# Interface Variants of a Nanobody against a Bacterial Nucleotidyltransferase Domain Protein

The target is a polymerase beta nucleotidyltransferase domain-containing protein from Bacteria, and the binder is a nanobody. Residues are numbered sequentially along each chain as shown.

Target sequence: MNNQVRDRRREKFLNILQVNGVGLAYFLGSQKELGPARLRGETVEGKPDSDLDLGVVLLEHPLDYWEGQKLRQRLEEALAPLFAPLRLHLLLLEEENAHVQYAAIRGLQAYAVNEDFARRYRRRVLTLYGDWHSWWP

Starting nanobody: QVQLQESGGGLVQPGGSLRLSCAASGFTINNAVMRWYRQAPGEEREFVAFIVPRSGYTNYADSVKGRFTISRDNGKNTLYLQMNSLKPEDTAVYFCVAFFANGEESWGQGTQVTVSS

Predicted starting complex, target first:
Amino acid sequence: MNNQVRDRRREKFLNILQVNGVGLAYFLGSQKELGPARLRGETVEGKPDSDLDLGVVLLEHPLDYWEGQKLRQRLEEALAPLFAPLRLHLLLLEEENAHVQYAAIRGLQAYAVNEDFARRYRRRVLTLYGDWHSWWP
Amino acid sequence: QVQLQESGGGLVQPGGSLRLSCAASGFTINNAVMRWYRQAPGEEREFVAFIVPRSGYTNYADSVKGRFTISRDNGKNTLYLQMNSLKPEDTAVYFCVAFFANGEESWGQGTQVTVSS
Repeated sequence: MNNQVRDRRREKFLNILQVNGVGLAYFLGSQKELGPARLRGETVEGKPDSDLDLGVVLLEHPLDYWEGQKLRQRLEEALAPLFAPLRLHLLLLEEENAHVQYAAIRGLQAYAVNEDFARRYRRRVLTLYGDWHSWWP
Repeated sequence: QVQLQESGGGLVQPGGSLRLSCAASGFTINNAVMRWYRQAPGEEREFVAFIVPRSGYTNYADSVKGRFTISRDNGKNTLYLQMNSLKPEDTAVYFCVAFFANGEESWGQGTQVTVSS
């Protein structure tokens, strides 16, 4: 029989993302390596005043900004216990500027609904980032 | 009360096909992450495929990609697994599983698939 205790933390992570319409997730920022470690059940030490940043891409991004912010808050609250004692900061990547989105795709991919979705997002970010660089040093 | 009932398993020759069904009651299938898992004797349970709520994006284990297709019929509240090009290593008990937003999960009782020459 499956030993749910061994896979419980990562399974909860995936379930919360999937049920809430997340298509892709990345750990990014200075503490990004601690995200996967916590999902494996490892004890970690983070910097006291630093966040663990998790960027997500929604399968269908809400047209209404406030609907997006309510979802962001709900996701952050649901996921936060999985990463304690690290403080989780959840980002809706499609609302962030090109620099943040580029940092995310160069970060650690934690989840993808499928590889086609991940590839399409990465291509979009590379295009967005390239356009930005052509106008801005 | 959440219930999942698998059916459609059986004995089939290598290269054959089977379609598994999972009738759901007590919830709307389109509101849960629906998954298939399988377990062969003496082995750990193995992920096979999932389909996410509403949008219906799917994913598969590498071992079944291209041969199996997960789908659902929201009108019948039923999940399916179409299994083509079956191999002896696909022999297992197949489980239908629902994962809910509140973190709960519900498992079916399983249906046996046996692929033998």

The structures and outcomes below are all computed by a structure prediction model; none has been tested by experiment, and whether any of these designs really binds is unknown.

## Ala101 in CDR3

The first candidate places methionine in place of Ala101, in the nanobody's CDR3 loop. In the starting design, which serves as the current lead, Ala101 makes only slight contact with the target's Val19. If this swap is engineered into the binder, the target is predicted to find it a looser partner, and the starting design remains the lead. The model does not settle on a reliable arrangement for the variant, so its new contacts cannot be read. A plausible reason is size: methionine is much bulkier than alanine, and the loop may not accommodate it here.

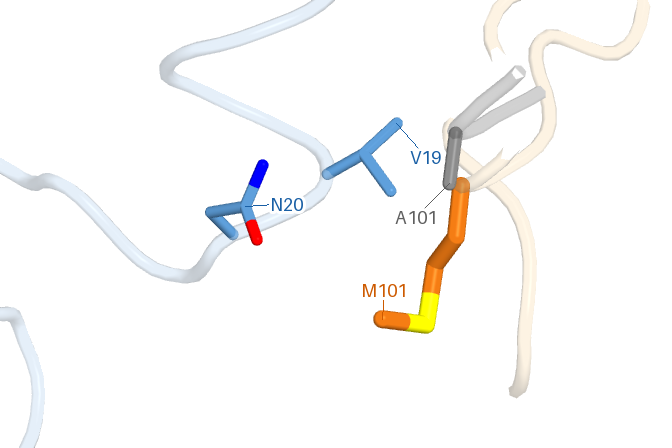
Close-up of methionine in place of Ala101, with the old side chain in gray, the new one in orange and the target's Val19 and Asn20 in blue. Only one of the repeated predictions is pictured each time, with dashes for its possible hydrogen bonds; only those that persist from model to model count as bonds in the text.

## Asn59 in CDR2

The next candidate turns to CDR2, with serine in place of Asn59. The side chain of Asn59 hydrogen-bonds to the backbone of the target's Val113, and the residue also packs against Val113 and Asn114. Due to this swap, the interaction is predicted to be undermined, and the lead is unchanged. The variant's pose is again too uncertain to show what serine touches. Serine is polar but shorter than asparagine, so it may fail to reach the same partners.

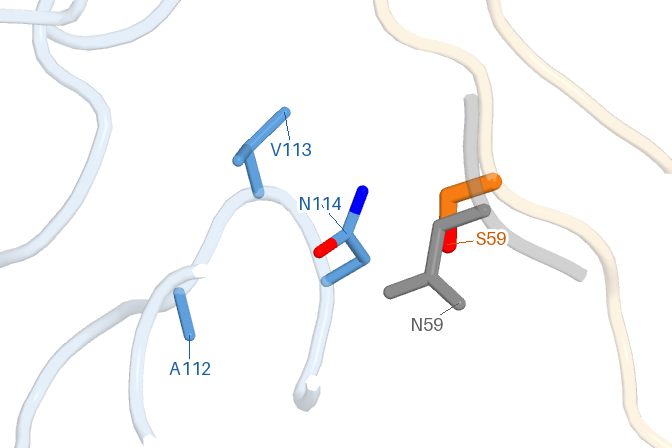
Close-up of serine in place of Asn59, with the target's Ala112, Val113 and Asn114.

A second candidate at this position introduces leucine in place of Asn59, again starting from a residue that combines a hydrogen bond to the target's backbone with packing on Val113 and Asn114. The verdict on this variant is strongly destabilizing for predicted binding, and the lead stays as it was. No trustworthy pose emerges here either. Leucine is similar in size to asparagine but cannot form a side-chain hydrogen bond, which suggests that polarity matters at this position as well as reach.

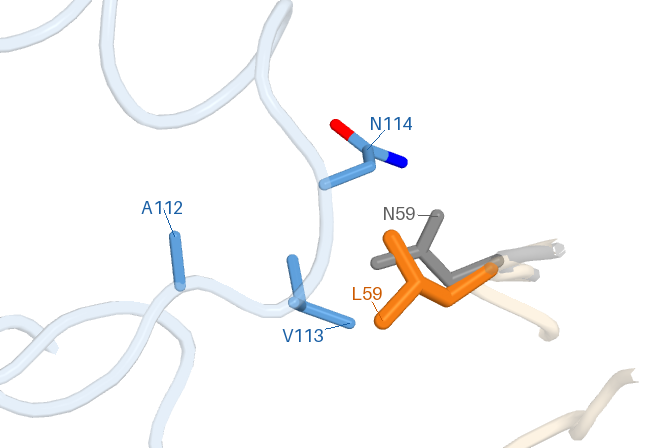
Close-up of leucine in place of Asn59, laid onto the earlier design's pose, with the target's Ala112, Val113 and Asn114.

## CDR3 and the target's helices

Attention returns to CDR3 with tyrosine in place of Gly103. Glycine has no side chain to offer, and at this position it makes no steady contact with the target. With the swap engineered in, the target is expected to find the nanobody a tighter partner, and the variant becomes the current lead. Tyr103 now packs on the target's Ile16, Val19 and Ala78 and hydrogen-bonds to Asn20. The likely reason is that tyrosine supplies both an aromatic ring for the greasy residues and a hydroxyl group for the polar one.

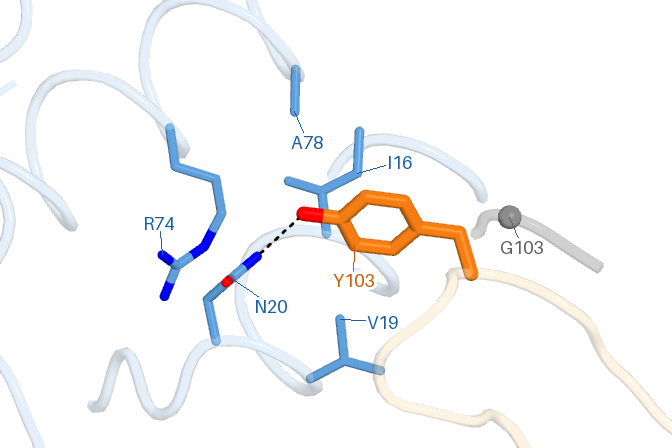
Close-up of tyrosine in place of Gly103, with the target's Ile16, Val19, Asn20, Arg74 and Ala78.

On this lead, the next candidate carries glutamine in place of Glu105, also in CDR3. Glu105 forms a salt bridge with the target's Arg8 but also lies near Glu11, which bears the same negative charge. The interaction is predicted to be essentially undisturbed by the swap, which is not carried forward. Gln105 keeps only a light contact with Glu11. Neutralizing the residue removes an attraction and a repulsion together, and the two may roughly offset each other.

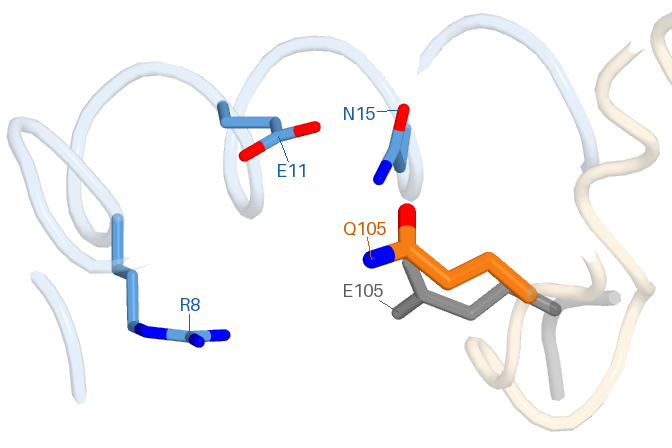
Close-up of glutamine in place of Glu105, with the target's Arg8, Glu11 and Asn15.

The following candidate has leucine in place of Phe100. This phenylalanine only grazes the target's Val19. The verdict on the variant is stabilizing for predicted binding, and the current lead now contains both Tyr103 and Leu100. Leu100 itself touches Val19 no more than its predecessor did; the recorded gain is at the neighboring Phe99, which now packs on Val19. The smaller leucine may give Phe99 more freedom to do so, although the contacts do not establish this.

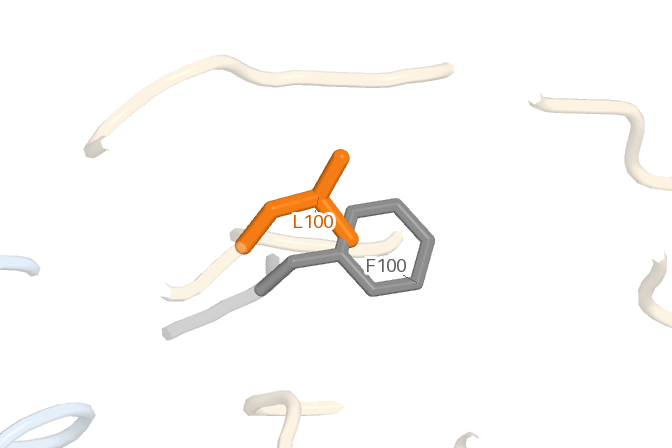
Close-up of leucine in place of Phe100; no target residue is close enough to be drawn.

Glutamine in place of Glu105 is now tried on the new lead. In this setting Glu105 has no salt bridge, only its like charge close to the target's Glu11. If the swap is engineered in, the target is predicted to find the nanobody a practically unchanged partner, so the lead keeps its glutamate. Gln105 lightly touches Glu11 and Asn15. Relieving the repulsion alone brings no clear gain, which suggests that the like charge costs little here.

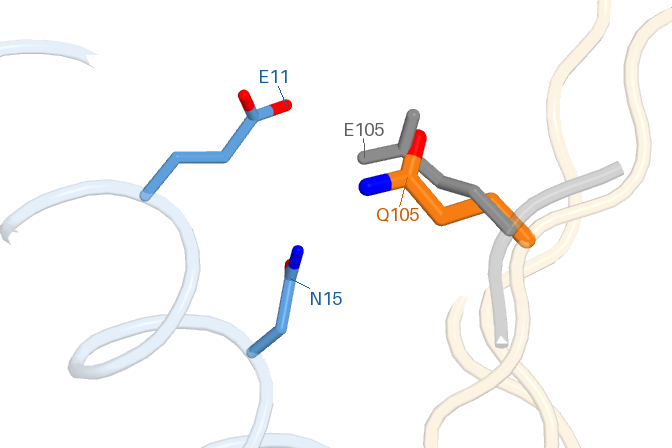
Close-up of glutamine in place of Glu105 in the later lead, with the target's Glu11 and Asn15.

The next candidate puts arginine in place of Tyr103, the residue that packs on Ile16, Val19 and Ala78 and hydrogen-bonds to Asn20. Due to this swap, the interaction is predicted to be undermined, and Tyr103 is retained. Arg103 makes no steady contact with the target. Its positive charge is probably a poor match for the greasy residues that the tyrosine ring covers.

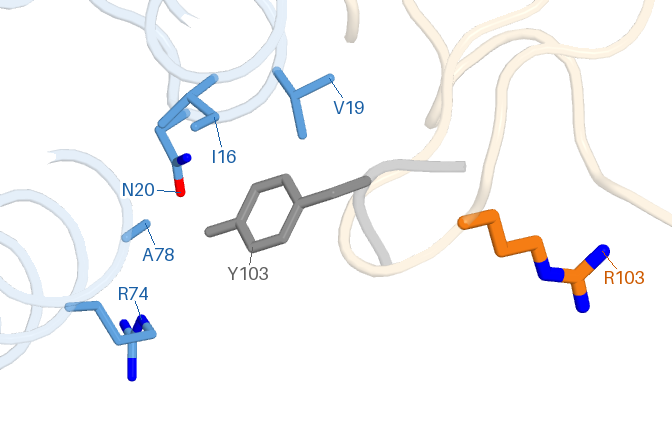
Close-up of arginine in place of Tyr103, with the target's Ile16, Val19, Asn20, Arg74 and Ala78.

Phenylalanine in place of Tyr103 is a subtler test, since it keeps the aromatic ring and removes only the hydroxyl group, and with it the means to hydrogen-bond to Asn20. The verdict is strongly destabilizing for predicted binding, and the lead again keeps its tyrosine. The model gives no dependable pose for this variant. Loss of the hydrogen bond is a reasonable partial explanation, but the size of the drop exceeds what the contacts can account for.

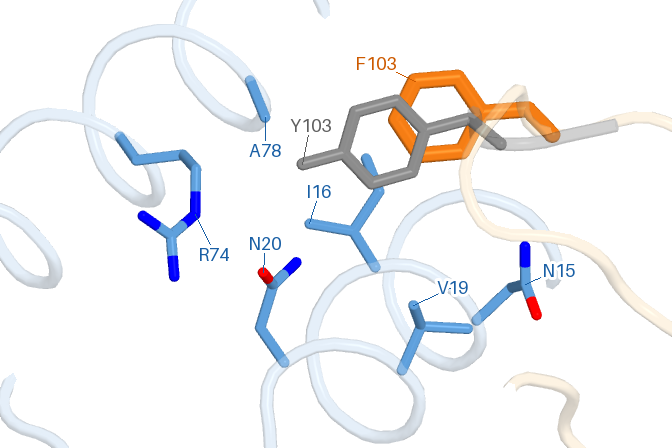
Close-up of phenylalanine in place of Tyr103, with the target's Asn15, Ile16, Val19, Asn20, Arg74 and Ala78.

## Across CDR2 and CDR3

The next candidate combines two swaps: asparagine in place of Thr58 in CDR2 and glutamate in place of Ala101 in CDR3. Thr58 hydrogen-bonds through its backbone to the target's Asn114, while Ala101 makes slight contact with Val19. With both swaps engineered in, the target is predicted to find the nanobody a tighter partner, and both enter the current lead. Asn58 lightly touches Val113 and Asn114, Glu101 lightly touches Val19, and the nanobody's Pro53 now packs on Val19. These modest changes do not clearly explain the result, and because the swaps arrive together, neither can be credited alone.

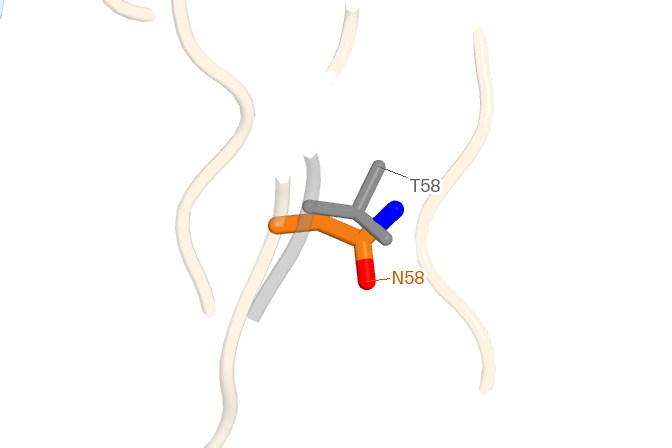
Close-up of asparagine in place of Thr58; no target residue is close enough to be drawn.

Glutamine in place of Glu105 is then examined on this lead, where the glutamate again forms a salt bridge with the target's Arg8 and lies close to the like-charged Glu11. The interaction is predicted to be left about as it was, and the swap is not adopted. Gln105 touches Glu11 and Asn15 lightly, while Pro53 and Phe99 lose their packing on Val19. Why these losses leave the prediction nearly level is not evident from the contacts.

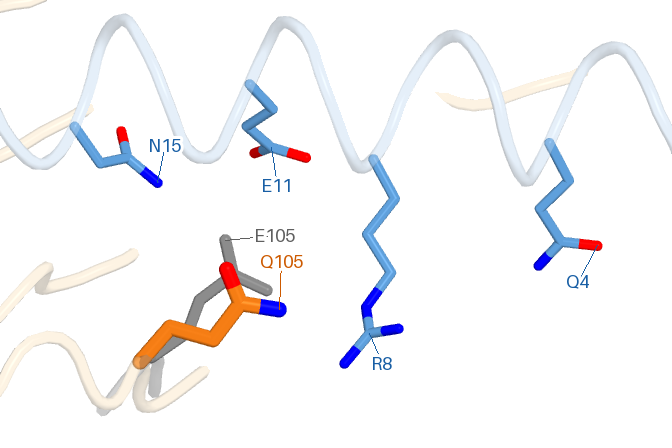
Close-up of glutamine in place of Glu105 in the lead with Asn58 and Glu101, with the target's Gln4, Arg8, Glu11 and Asn15.

The next candidate has isoleucine in place of Phe99, which packs on the target's Asn15 and Val19. The verdict is stabilizing for predicted binding, and Ile99 joins the current lead. Ile99 packs on the same two residues. Elsewhere, Tyr103 gains a backbone hydrogen bond to Asn15 and packs on it, while Pro53 loses Val19 and Glu105 loses its salt bridge with Arg8. The smaller isoleucine may allow Tyr103 to settle more fully against the target while preserving a greasy contact at position 99.

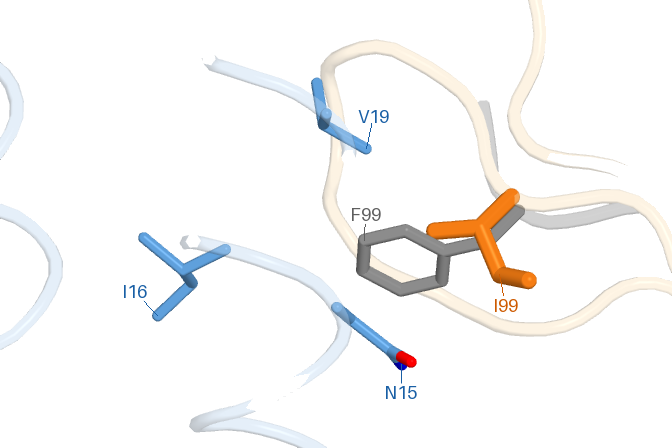
Close-up of isoleucine in place of Phe99, with the target's Asn15, Ile16 and Val19.

In CDR2, phenylalanine in place of Tyr57 removes a hydroxyl group from a residue that packs on the target's Leu59, Val113 and Phe117. With this swap engineered in, the target is predicted to find the nanobody much the same partner, and the lead retains Tyr57. Phe57 packs on the same three residues. The aromatic ring, present in both, probably does most of the work here.

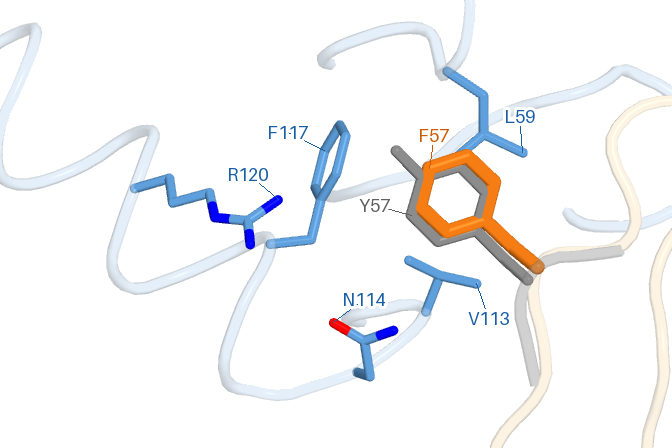
Close-up of phenylalanine in place of Tyr57, with the target's Leu59, Val113, Asn114, Phe117 and Arg120.

## Tyr103 and Ile99 in CDR3

Leucine in place of Tyr103 now tests a greasy side chain with neither ring nor hydroxyl. In the current lead, Tyr103 packs on the target's Lys12, Asn15, Ile16, Val19 and Ala78, and hydrogen-bonds to Asn20 and, through its backbone, to Asn15. Due to this swap, the interaction is predicted to be undermined, and Tyr103 stays. Leu103 still packs on Asn15, Ile16 and Val19, but the other contacts and both hydrogen bonds are gone. Greasiness alone apparently does not replace tyrosine's larger, partly polar side chain.

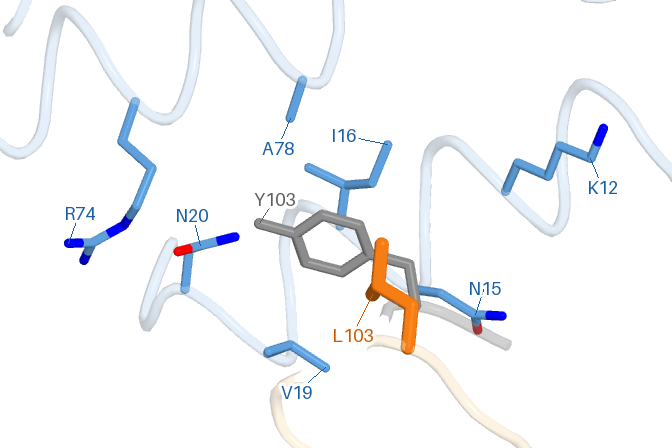
Close-up of leucine in place of Tyr103, with the target's Lys12, Asn15, Ile16, Val19, Asn20, Arg74 and Ala78.

The last candidate sets histidine in place of Ile99, which packs on the target's Asn15 and Val19. The verdict is strongly destabilizing for predicted binding, and the lead is unchanged. No reliable pose is available to show the histidine's contacts. Its polar ring is probably less suited than isoleucine to packing on Val19.

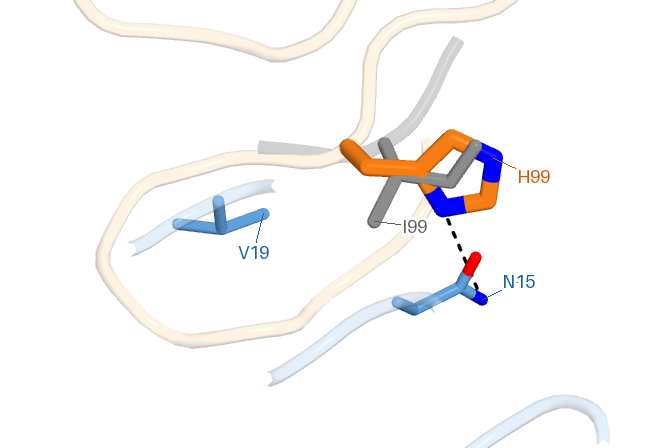
Close-up of histidine in place of Ile99, with the target's Asn15 and Val19.

## The final design

The best design overall is therefore the lead carrying Asn58, Ile99, Leu100, Glu101 and Tyr103. It is predicted to be a far stronger binder than the starting nanobody.

Final nanobody: QVQLQESGGGLVQPGGSLRLSCAASGFTINNAVMRWYRQAPGEEREFVAFIVPRSGYNNYADSVKGRFTISRDNGKNTLYLQMNSLKPEDTAVYFCVAILENYEESWGQGTQVTVSS

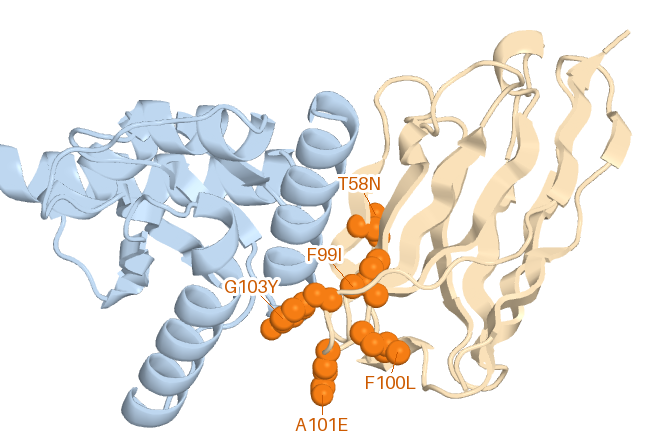
The whole final complex, with the target in pale blue, the nanobody in pale orange and the side chains that differ from the start as orange spheres.

## What this target wants from a binder

The predictions favor a nanobody that presents a tyrosine at position 103 to the target's Ile16, Val19, Ala78 and Asn20. Glycine, arginine, phenylalanine and leucine all fare worse there, so the position appears to need ring and hydroxyl together. Position 99 favors a greasy side chain against Asn15 and Val19, with isoleucine ahead of phenylalanine and histidine best avoided. At position 100, leucine is preferred to phenylalanine, though its own contacts do not show why.

In CDR2, the predictions favor keeping Asn59, whose side chain bonds to the backbone of Val113; neither a shorter polar residue nor a greasy one substitutes for it. Position 57 wants an aromatic ring against Leu59, Val113 and Phe117, with or without the hydroxyl. Val33, Arg35 and Phe50 also contact the target in the final model, but no swap tests them.

Other positions call for more caution. Glutamate and glutamine are nearly interchangeable at position 105 in all three settings tried. Methionine is disfavored at position 101, while the benefit of Glu101 cannot be separated from that of Asn58.